Mutations in an antibody Fv modelled against a Leptolinea PilZ domain-containing protein

The target is a PilZ domain-containing protein from Leptolinea, or possibly one domain of it: MSDRRTLHRRHLIYYLKVYDRSTDELLGHLVDITEEGLMIVSESCYTEGQTFKMKMLLPREIEEKEQIEFDARCMWCRKDVNPSLFGVGFKFEYVDVLSRQIIFELIHEFGFSD

The starting Fv, numbered sequentially along each chain, is: VH: QVQLQQSGAELVRPGTSVKISCKASGYSFAINDTGWVKQRPGHGLEWIGDILNMNGIANYNEKFKGKATLTADTSSSTAYMQLSSLTSEDSAVYFCATELPRGYYWGQGTTLTVSS VL: DIQMTQSSSSFSVSLGDRTTITCKASEDIRNSLAWFQQKPGNAPRLLISGASFLRTGVPSRFSGSGSGKDYTLSITSLQTEDVATYYCQQKLRRPYTFGGGTKLEIK

Folding the sequences together gives this model.
């Protein structure tokens, strides 16, 4: 099996809530996260190129935080096999150092091998 | 349309248990949470807890640990709250609720009366 | 736990007047605050999230403001359908506690 250097989807046990932090509106639930971006599942579709100021609830306190904040750009939105749902892919545009560390810990502690 | 339909009013005796249902329609139940709220006259609204419907992971207000048990059945799109060891303090209206993109939806409420 | 205090349990106000309802948190909640309206016999209705974001379908006479520990819901030009009880809720961390509620009544 050849090694691939693409954005990996991580299978998470938890569907962590992802919010627009400027409005506190729910955007969707985390399906996958890497050091470079995230994918959510949502009953709403978002526009390619749109940037969001996000917060994500953590499954427990990590580094004394119960949530992390980051900015991300919508790269794609696709209707799922389930027609009421969309998969939405985002690329990080800004993630501070502590949030990057917490994301790494999430991937390590809750991720699975591809 | 999004709807949360709760089971009907309950009149029960102290020391018993009751199970309130919250049937969801119009959205993808499994990927979403169900929250539960208690309302007594003079005590306002109290957050009881929430549950992630697909895997049954629940979070409780410490005041309701041991009192309330949250479950969900994704095959029937129904969330449940069981209240145990009932006392008059448990007499209240109980709401289920869900937060979705673009909307926050509530059940109609279930009135529980615990009488001796 | 984060405690939410609404110092007034009720107000009597005249139609058309401006009214404010206050909510104080026991610690900084970083604008993670929602306002709900509840009329007798009904479930609550979300009016404002994120301290100041007016939800779709809510009349523009409602607004929210504040930061840190201190938050305000304002209603300009009070209407008869605004007679209700108003609750704040912090959404920063579990348990997601509510304020005690403020009932608006018409003089």
């Amino acid at each position: 099996m050849s090694d691939r250097r693409t954005l990996h989807r991580r299978h998470l046990i938890y569907y962590l809530k992802v919010y627009d932090r400027s409005t506190d509106e729910l955007l969707g639930h985390l399906v996958d996260i890497t050091e470079e971006g995230l994918m959510i599942v949502s009953e709403s579709c978002y526009t390619e190129g749109q940037t969001f100021k996000m917060k994500m609830l953590l499954p427990r306190e990590i580094e004394e935080k119960e949530q992390i904040e980051f900015d991300a750009r919508c790269m794609w939105c696709r209707k799922d096999v389930n027609p009421s749902l969309f998969g939405v892919g985002f690329k990080f545009e800004y993630v501070d150092v502590l949030s990057r560390q917490i994301i790494f810990e999430l991937i390590h502690e809750f991720g699975f091998s591809d | 349309q999004v709807q949360l339909q709760q089971s009907g009013a309950e009149l029960v005796r102290p020391g018993t248990s009751v199970k309130i249902s919250c049937k969801a329609s119009g959205y993808s139940f499994a990927i979403n949470d169900t929250g539960w709220v208690k309302q007594r006259p003079g005590h306002g609204l109290e957050w009881i807890g929430d549950i992630l419907n697909m895997n049954g992971i629940a979070n409780y207000n410490e005041k309701f640990k041991g009192k309330a048990t949250l479950t969900a059945d994704t095959s029937s799109s129904t969330a449940y709250m069981q209240l145990s060891s009932l006392t008059s303090e448990d007499s209240a209206v109980y709401f289920c609720a869900t937060e979705l993109p673009r909307g926050y939806y509530w059940g109609q409420g279930t009135t529980l009366t615990v009488s001796s | 736990d984060i405690q939410m205090t609404q110092s007034s349990s009720s107000f009597s106000v005249s139609l058309g007047d401006r009214t404010t309802i206050t909510c104080k948190a026991s610690e900084d909640i970083r604008n993670s605050l929602a306002w709900f309206q509840q009329k007798p016999g009904n479930a609550p209705r979300l009016l404002i999230s994120g301290a100041s974001f007016l939800r779709t379908g809510v009349p523009s006479r409602f607004s929210g403001s504040g930061s840190g520990k201190d938050y305000t819901l304002s209603i300009t030009s009070l209407q008869t359908e605004d007679v209700a009880t108003y609750y704040c809720q912090q959404k920063l961390r579990r348990p997601y506690t509510f304020g005690g509620g403020t009932k608006l009544e018409i003089k």

All structures and binding outcomes here are computed predictions, with no affinity measurements behind them.

The first variant pairs VH N55D with VH E99D and is predicted to bind about as tightly as the starting design, which remains the reference. In CDR-H3, Glu99 hydrogen-bonds to target Tyr19 and lies against Tyr19 and Leu26, whereas the shorter Asp99 only grazes these residues and target Asp24. In CDR-H2, Asn55 has no consistent partner and Asp55 just reaches target Leu12. New contacts elsewhere, from VH Ile31 to target His29 and from the VL Gly50 backbone to target Thr23, may offset the loss.

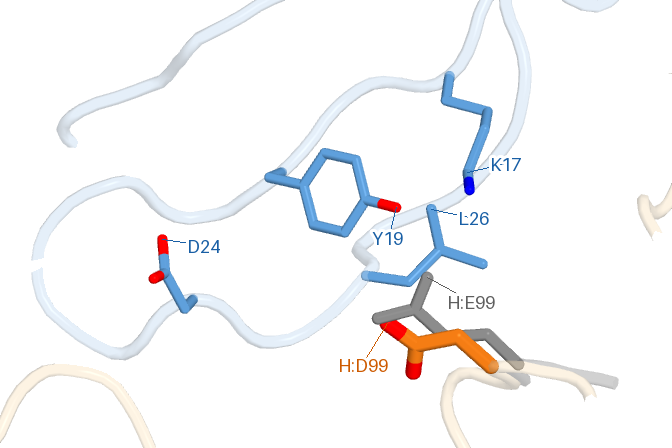
VH E99D is shown with the old side chain in gray, the new one in orange, and target Lys17, Tyr19, Asp24 and Leu26 in blue. Throughout, dashed lines are the polar contacts of just the one model drawn; some don't hold up in repeat predictions, and the text doesn't count them.

VL G50N, in CDR-L2, is predicted to bind more weakly. Gly50 makes only faint contact with target Thr23 and Asp24, while Asn50 rests against Asp24. The added contact does not explain the decline, although a side chain may be hard to accommodate so close to the target.

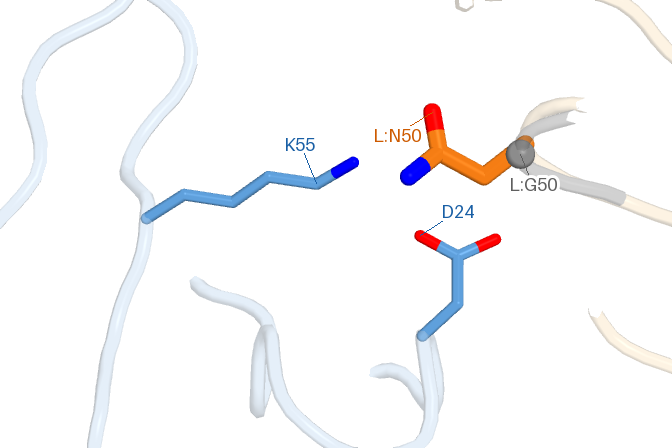
VL G50N is shown near target Asp24 and Lys55, with the old binder superimposed on the new pose.

Combining VH Y27H and VH D33R in CDR-H1 gives a far poorer predicted binder, which cannot be placed reliably on the target. In the reference, Tyr27 only brushes target Glu43, but Asp33 forms a salt bridge with target Lys17. Arginine would replace that attraction with repulsion between positive charges. This is a plausible cause, though the effects of the two mutations cannot be separated.

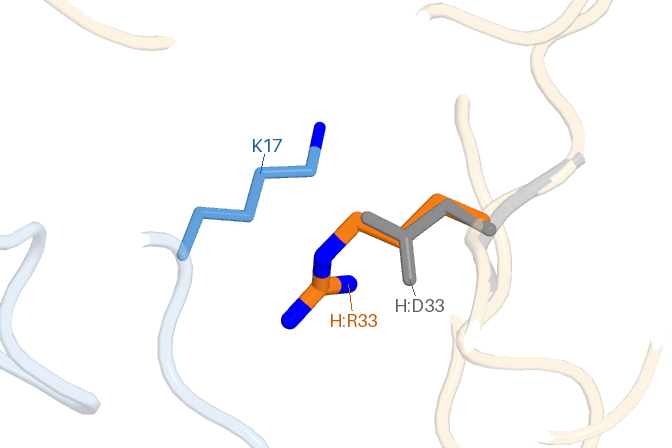
VH D33R is shown beside target Lys17, with the variant superimposed on the earlier design's pose.

VL G50S is predicted to be damaging. Unlike glycine, the serine hydrogen-bonds to target Asp24 and Lys55. Nearby, VL Arg55 exchanges its salt bridge with target Glu25 for a hydrogen bond to the Asp24 backbone. As with asparagine, more contact at position 50 brings no benefit, perhaps because it alters how CDR-L2 sits.

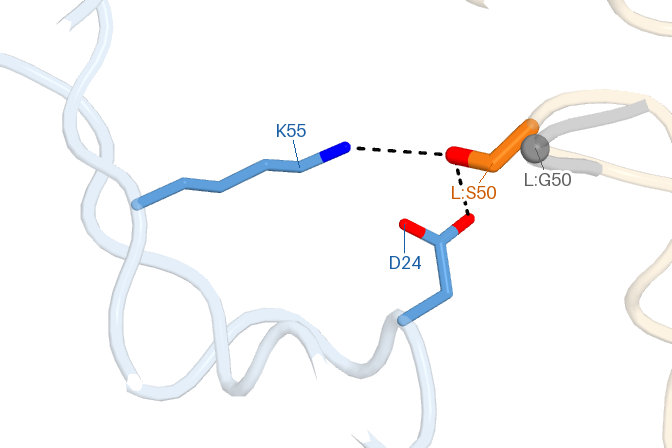
VL G50S is shown with target Asp24 and Lys55, the old binder overlaid on the new pose.

With VH M54F, in CDR-H2, the Fv is predicted to bind more tightly, and this variant becomes the reference. Met54 lies against target Tyr15, whereas Phe54 also reaches His11 and Tyr14. A broad, rigid ring probably suits this aromatic patch better than a flexible methionine does. Elsewhere, VH Ile31 settles against target His29 and VL Gly50 gains a backbone hydrogen bond with target Thr23. VH Ser28 loses its bond to target Ser84, and VL Arg93 its packing with target Glu66.

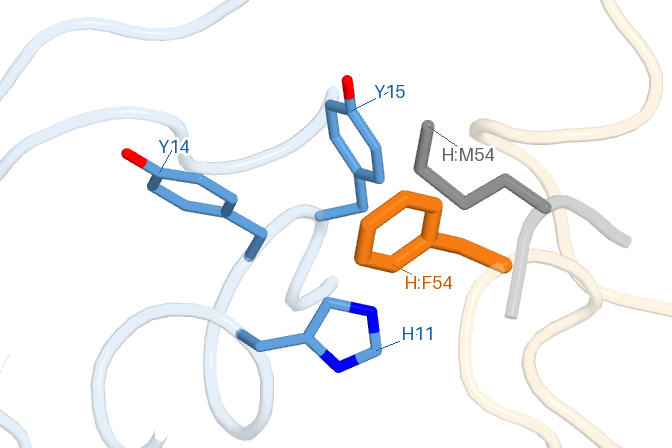
VH M54F is shown with target His11, Tyr14 and Tyr15.

VH E99Y makes a poorer predicted binder than the new reference. Here Glu99 forms a salt bridge with target Lys17 in addition to its contacts with Tyr19 and Leu26. Tyr99 stays against Tyr19 and bonds to the backbone of target Asp24, but gives up the salt bridge, the Tyr19 hydrogen bond and the Leu26 contact. Since the smaller aspartate is tolerated with little contact, the bulk of the ring may matter more than these losses.

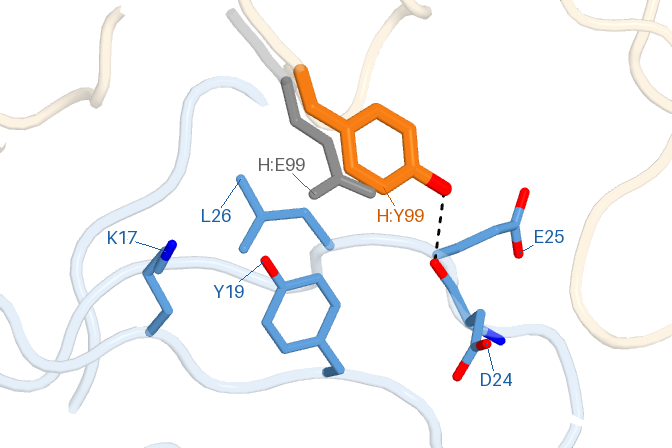
VH E99Y is shown among target Lys17, Tyr19, Asp24, Glu25 and Leu26.

Together, VH N32Y and VL F53I are predicted to be severely damaging. In CDR-H1, Asn32 hydrogen-bonds to target His29; Tyr32 loses that bond, spreads across Leu26, His29 and Glu43, and bonds to Glu43 instead. In CDR-L2, Phe53 covers target Thr23 and Glu25, while Ile53 meets Thr23 and Asp24. The whole Fv shifts, and VH Phe54 loses target Tyr14. Crowding by the larger tyrosine could drive this movement, but either mutation may be responsible.

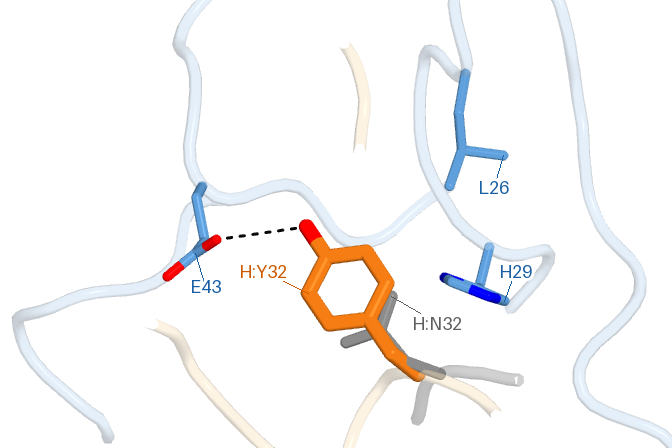
VH N32Y is shown with target Leu26, His29 and Glu43.

The VL G50V variant is predicted to bind more weakly. Valine presses against target Thr23 and Asp24 in place of glycine's backbone hydrogen bond to Thr23. VH Glu99 also loses target Leu26 and comes close to the similarly charged Asp24, and the salt bridge from VL Arg55 to target Glu25 breaks. With amide, hydroxyl and hydrophobic side chains all disfavored, the likely inference is that glycine's small size or backbone freedom lets this loop fit.

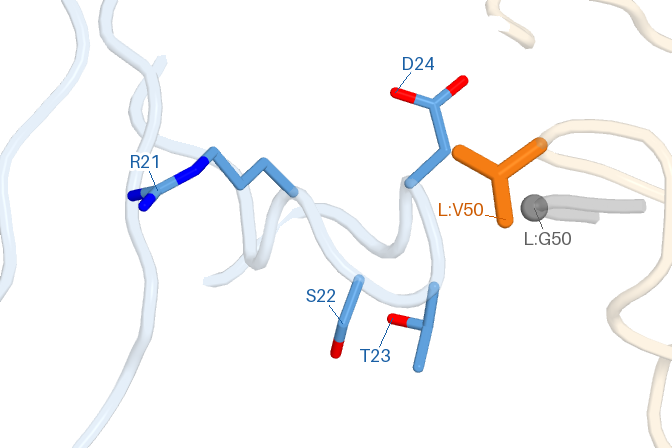
VL G50V is shown alongside target Arg21, Ser22, Thr23 and Asp24.

VH S28N, in CDR-H1, yields a poorer predicted binder. Ser28 hydrogen-bonds through its backbone to target Glu43 and sits against Leu85, whereas Asn28 only skims Glu43, Asn82, Ser84 and Leu85. Across the interface, VL Ser49 and Gly50 transfer their hydrogen bonds from target Thr23 to Asp24. The larger amide may fit this edge less well and slightly displace the other loops.

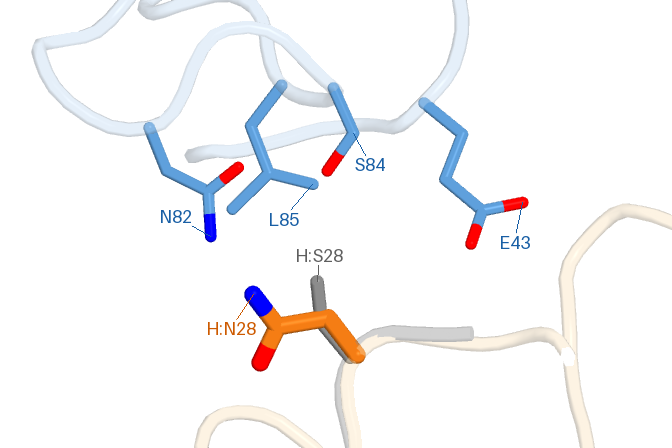
VH S28N is shown near target Glu43, Asn82, Ser84 and Leu85.

VL F53Y is predicted to be tolerated, without enough change to replace the reference. The ring keeps its place on target Thr23 and Glu25, and tyrosine adds a hydrogen bond to Glu25. That bond may do little more than replace those the two groups otherwise make with water.

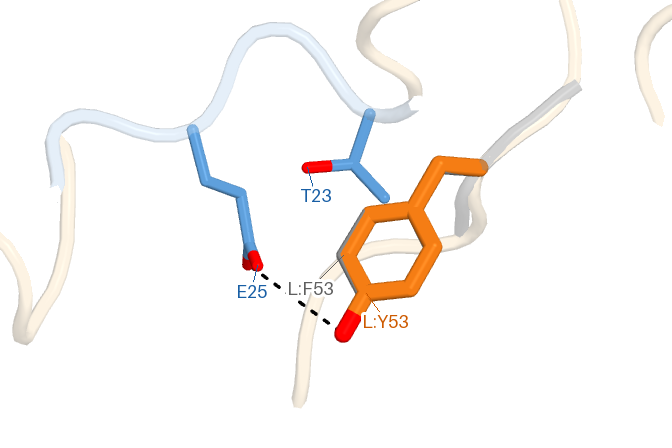
VL F53Y is shown with target Thr23 and Glu25.

VL L92G, in CDR-L3, is predicted to be advantageous and joins VH M54F in the reference. Leucine and glycine both make only marginal contact with target Gln67, so the local contacts do not explain the gain. A hydrogen bond does appear between VL Ser32 and target Lys55. Removing the side chain or freeing the backbone may help the neighboring loops settle.

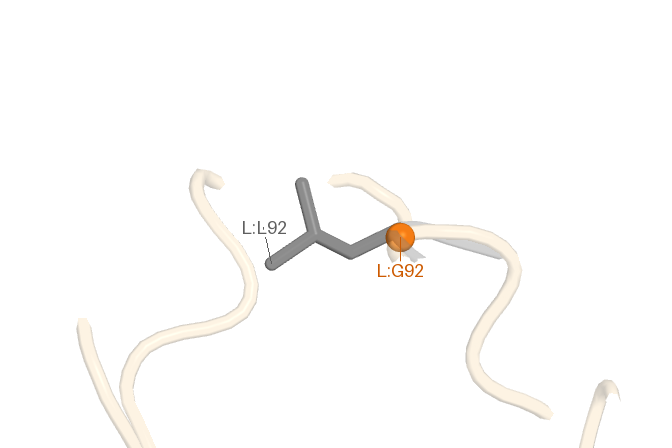
VL L92G is shown with no target residue close enough to be drawn.

With VL Y96H, also in CDR-L3, the Fv is predicted to bind much more weakly. Tyr96 only just reaches target Leu57, and His96 has no persistent target contact. The larger changes lie elsewhere: VL Arg30 loses its salt bridge with target Glu69, VL Ser32 loses its bond to target Lys55, and VL Ser49 switches from target Thr23 to Asp24. This pattern suggests that the tyrosine supports the shape of the binding site in a way the smaller histidine cannot.

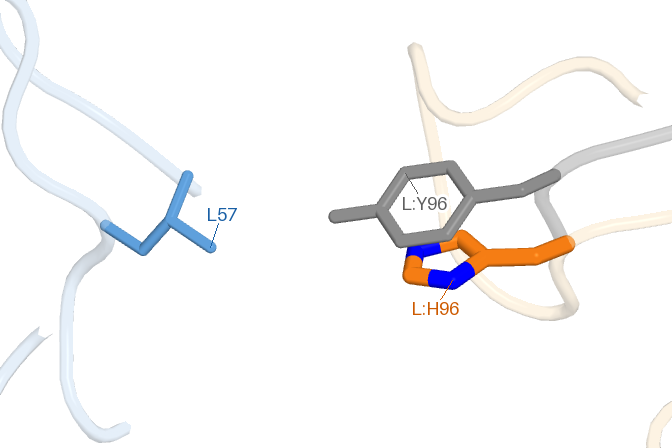
VL Y96H is shown near target Leu57.

The variant carrying VH N55S and VH P101T is a better predicted binder, and both mutations enter the reference. In CDR-H3, Thr101 keeps proline's contact with target Leu26 and extends it to Leu27. In CDR-H2, Asn55 of the outgoing reference lies against target His11 and bonds to its backbone, while Ser55 only brushes His11 and Leu12. VH Ile31 gains target Val41 and VH Ile57 gains target Pro59, although VH Leu52 loses target Tyr15. Broader hydrophobic contact may explain the gain, but neither mutation can be credited alone.

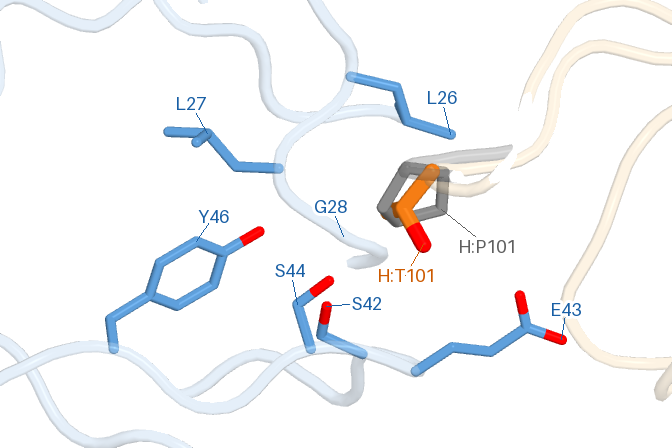
VH P101T is shown with target Leu26, Leu27, Gly28, Ser42, Glu43, Ser44 and Tyr46.

VH E99S is predicted to be tolerated, and the reference keeps glutamate. Serine gives up the salt bridge with target Lys17 and the contacts with Tyr19 and Leu26, making a backbone hydrogen bond to Lys17 instead. The links from VH Ile31 to target Val41 and from VL Arg55 to target Glu25 also disappear. Despite its many interactions, glutamate appears dispensable, which supports size as the difficulty with tyrosine here.

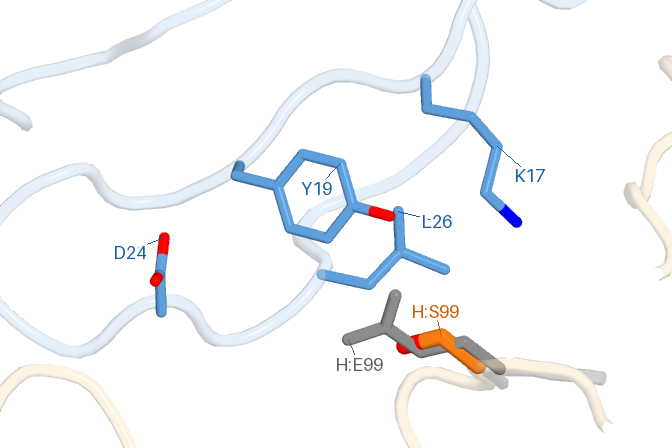
VH E99S is shown among target Lys17, Tyr19, Asp24 and Leu26.

VL R30Y, in CDR-L1, leaves predicted binding about the same and is not carried forward. Arg30 forms a salt bridge with target Glu69, whereas Tyr30 finds no lasting partner, and the bridge from VL Arg55 to target Glu25 is lost too. These charge pairs seem to contribute little, as is common when water competes for the charged groups.

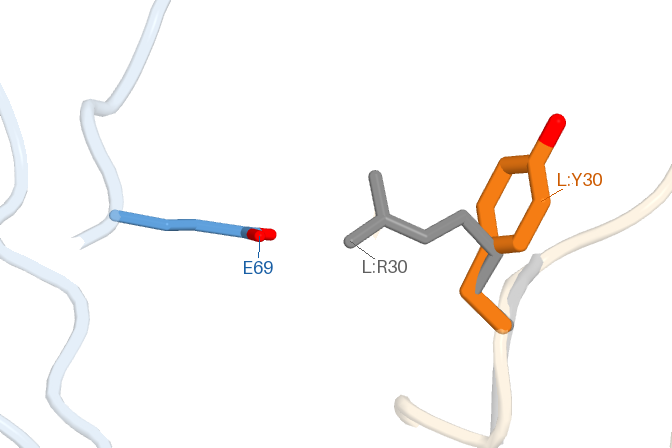
VL R30Y is shown beside target Glu69.

The VH L100M variant, altered in CDR-H3, is predicted to bind about as tightly as the reference, which stands. Leu100 lightly contacts target Leu26 and Glu43. Met100 lies more fully against Glu43, but VH Arg102 loses its salt bridge with that same residue, so the two changes may cancel.

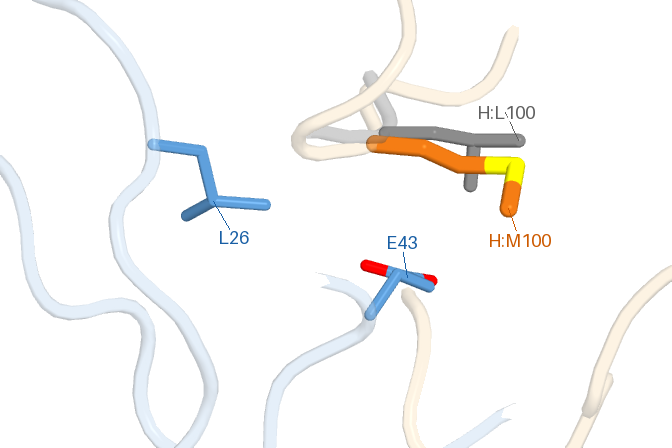
VH L100M is shown with target Leu26 and Glu43.

In CDR-L3, VL R93A is predicted to be neutral and is not retained. Arginine and alanine both sit at the limit of contact with target Glu66, so shortening the side chain probably removes little of value. The bridge from VL Arg55 to target Glu25 again disappears at no evident cost.

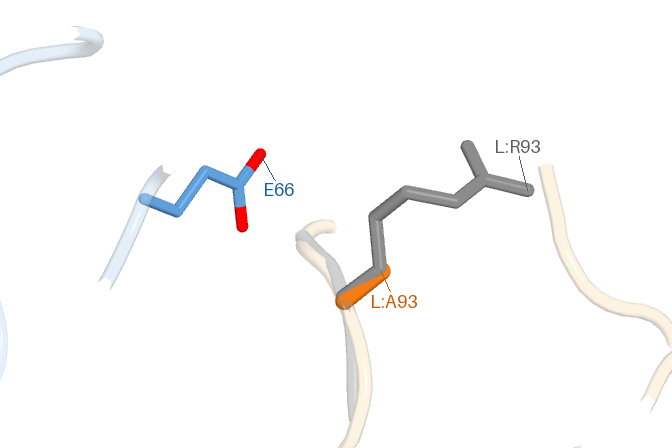
VL R93A is shown near target Glu66.

Pairing VH N32I with VH I57R is predicted to be damaging. Ile32 lies against target His29 but cannot reproduce the asparagine's hydrogen bond. In CDR-H2, Ile57 rests on target Leu12 and Pro59, a nonpolar surface that the charged Arg57 hardly engages. VH Leu52 regains target Tyr15, while VL Arg55 loses its bridge to target Glu25. Each mutation removes a chemically well-matched contact, and either or both could account for the decline.

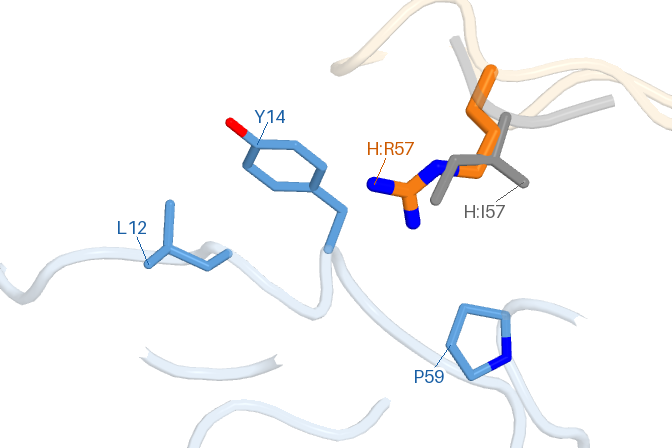
VH I57R is shown with target Leu12, Tyr14 and Pro59.

The best design carries VH M54F, VH N55S, VH P101T and VL L92G. Its interface is modelled with confidence, and it is predicted to bind far more tightly than the starting Fv.

Its sequence is: VH: QVQLQQSGAELVRPGTSVKISCKASGYSFAINDTGWVKQRPGHGLEWIGDILNFSGIANYNEKFKGKATLTADTSSSTAYMQLSSLTSEDSAVYFCATELTRGYYWGQGTTLTVSS VL: DIQMTQSSSSFSVSLGDRTTITCKASEDIRNSLAWFQQKPGNAPRLLISGASFLRTGVPSRFSGSGSGKDYTLSITSLQTEDVATYYCQQKGRRPYTFGGGTKLEIK

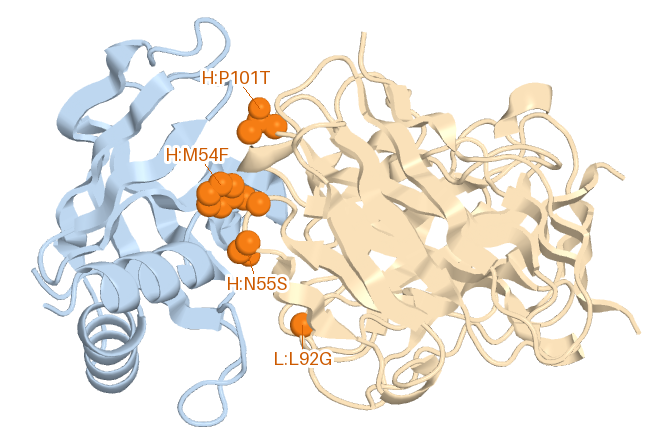
The final complex is shown with the target in pale blue, the binder in pale orange and the side chains that differ from the start as orange spheres.

The predictions favor a binder that covers the target's aromatic and aliphatic surface with its VH loops. The clearest preference is for phenylalanine over methionine at VH 54, against target His11, Tyr14 and Tyr15. In the best design, VH Ile31 adds packing with target Tyr15, His29, Val41 and Leu85, VH Ile57 with target Leu12 and Pro59, and VH Thr101 with target Leu26 and Leu27. A hydrogen-bonding VH Asn32 at target His29 and an acidic VH Asp33 at target Lys17 also appear worth keeping, although the evidence for VH positions 32, 33, 55, 57 and 101 comes from paired mutations. On VL, the predictions favor glycine at 50 and 92 and tyrosine at 96, all probably for reasons of fit, and accept phenylalanine or tyrosine at 53 over target Thr23 and Glu25.

The same predictions argue against a side chain at VL 50, histidine at VL 96, asparagine in place of VH Ser28 and a bulky ring at VH 99, and more tentatively against arginine at VH 33 or 57. The salt bridges of VH Glu99, VL Arg30 and VL Arg55 can be lost with little predicted effect, and extra hydrogen bonds bring no dependable gain. This target appears to reward well-matched packing and loops that sit without crowding.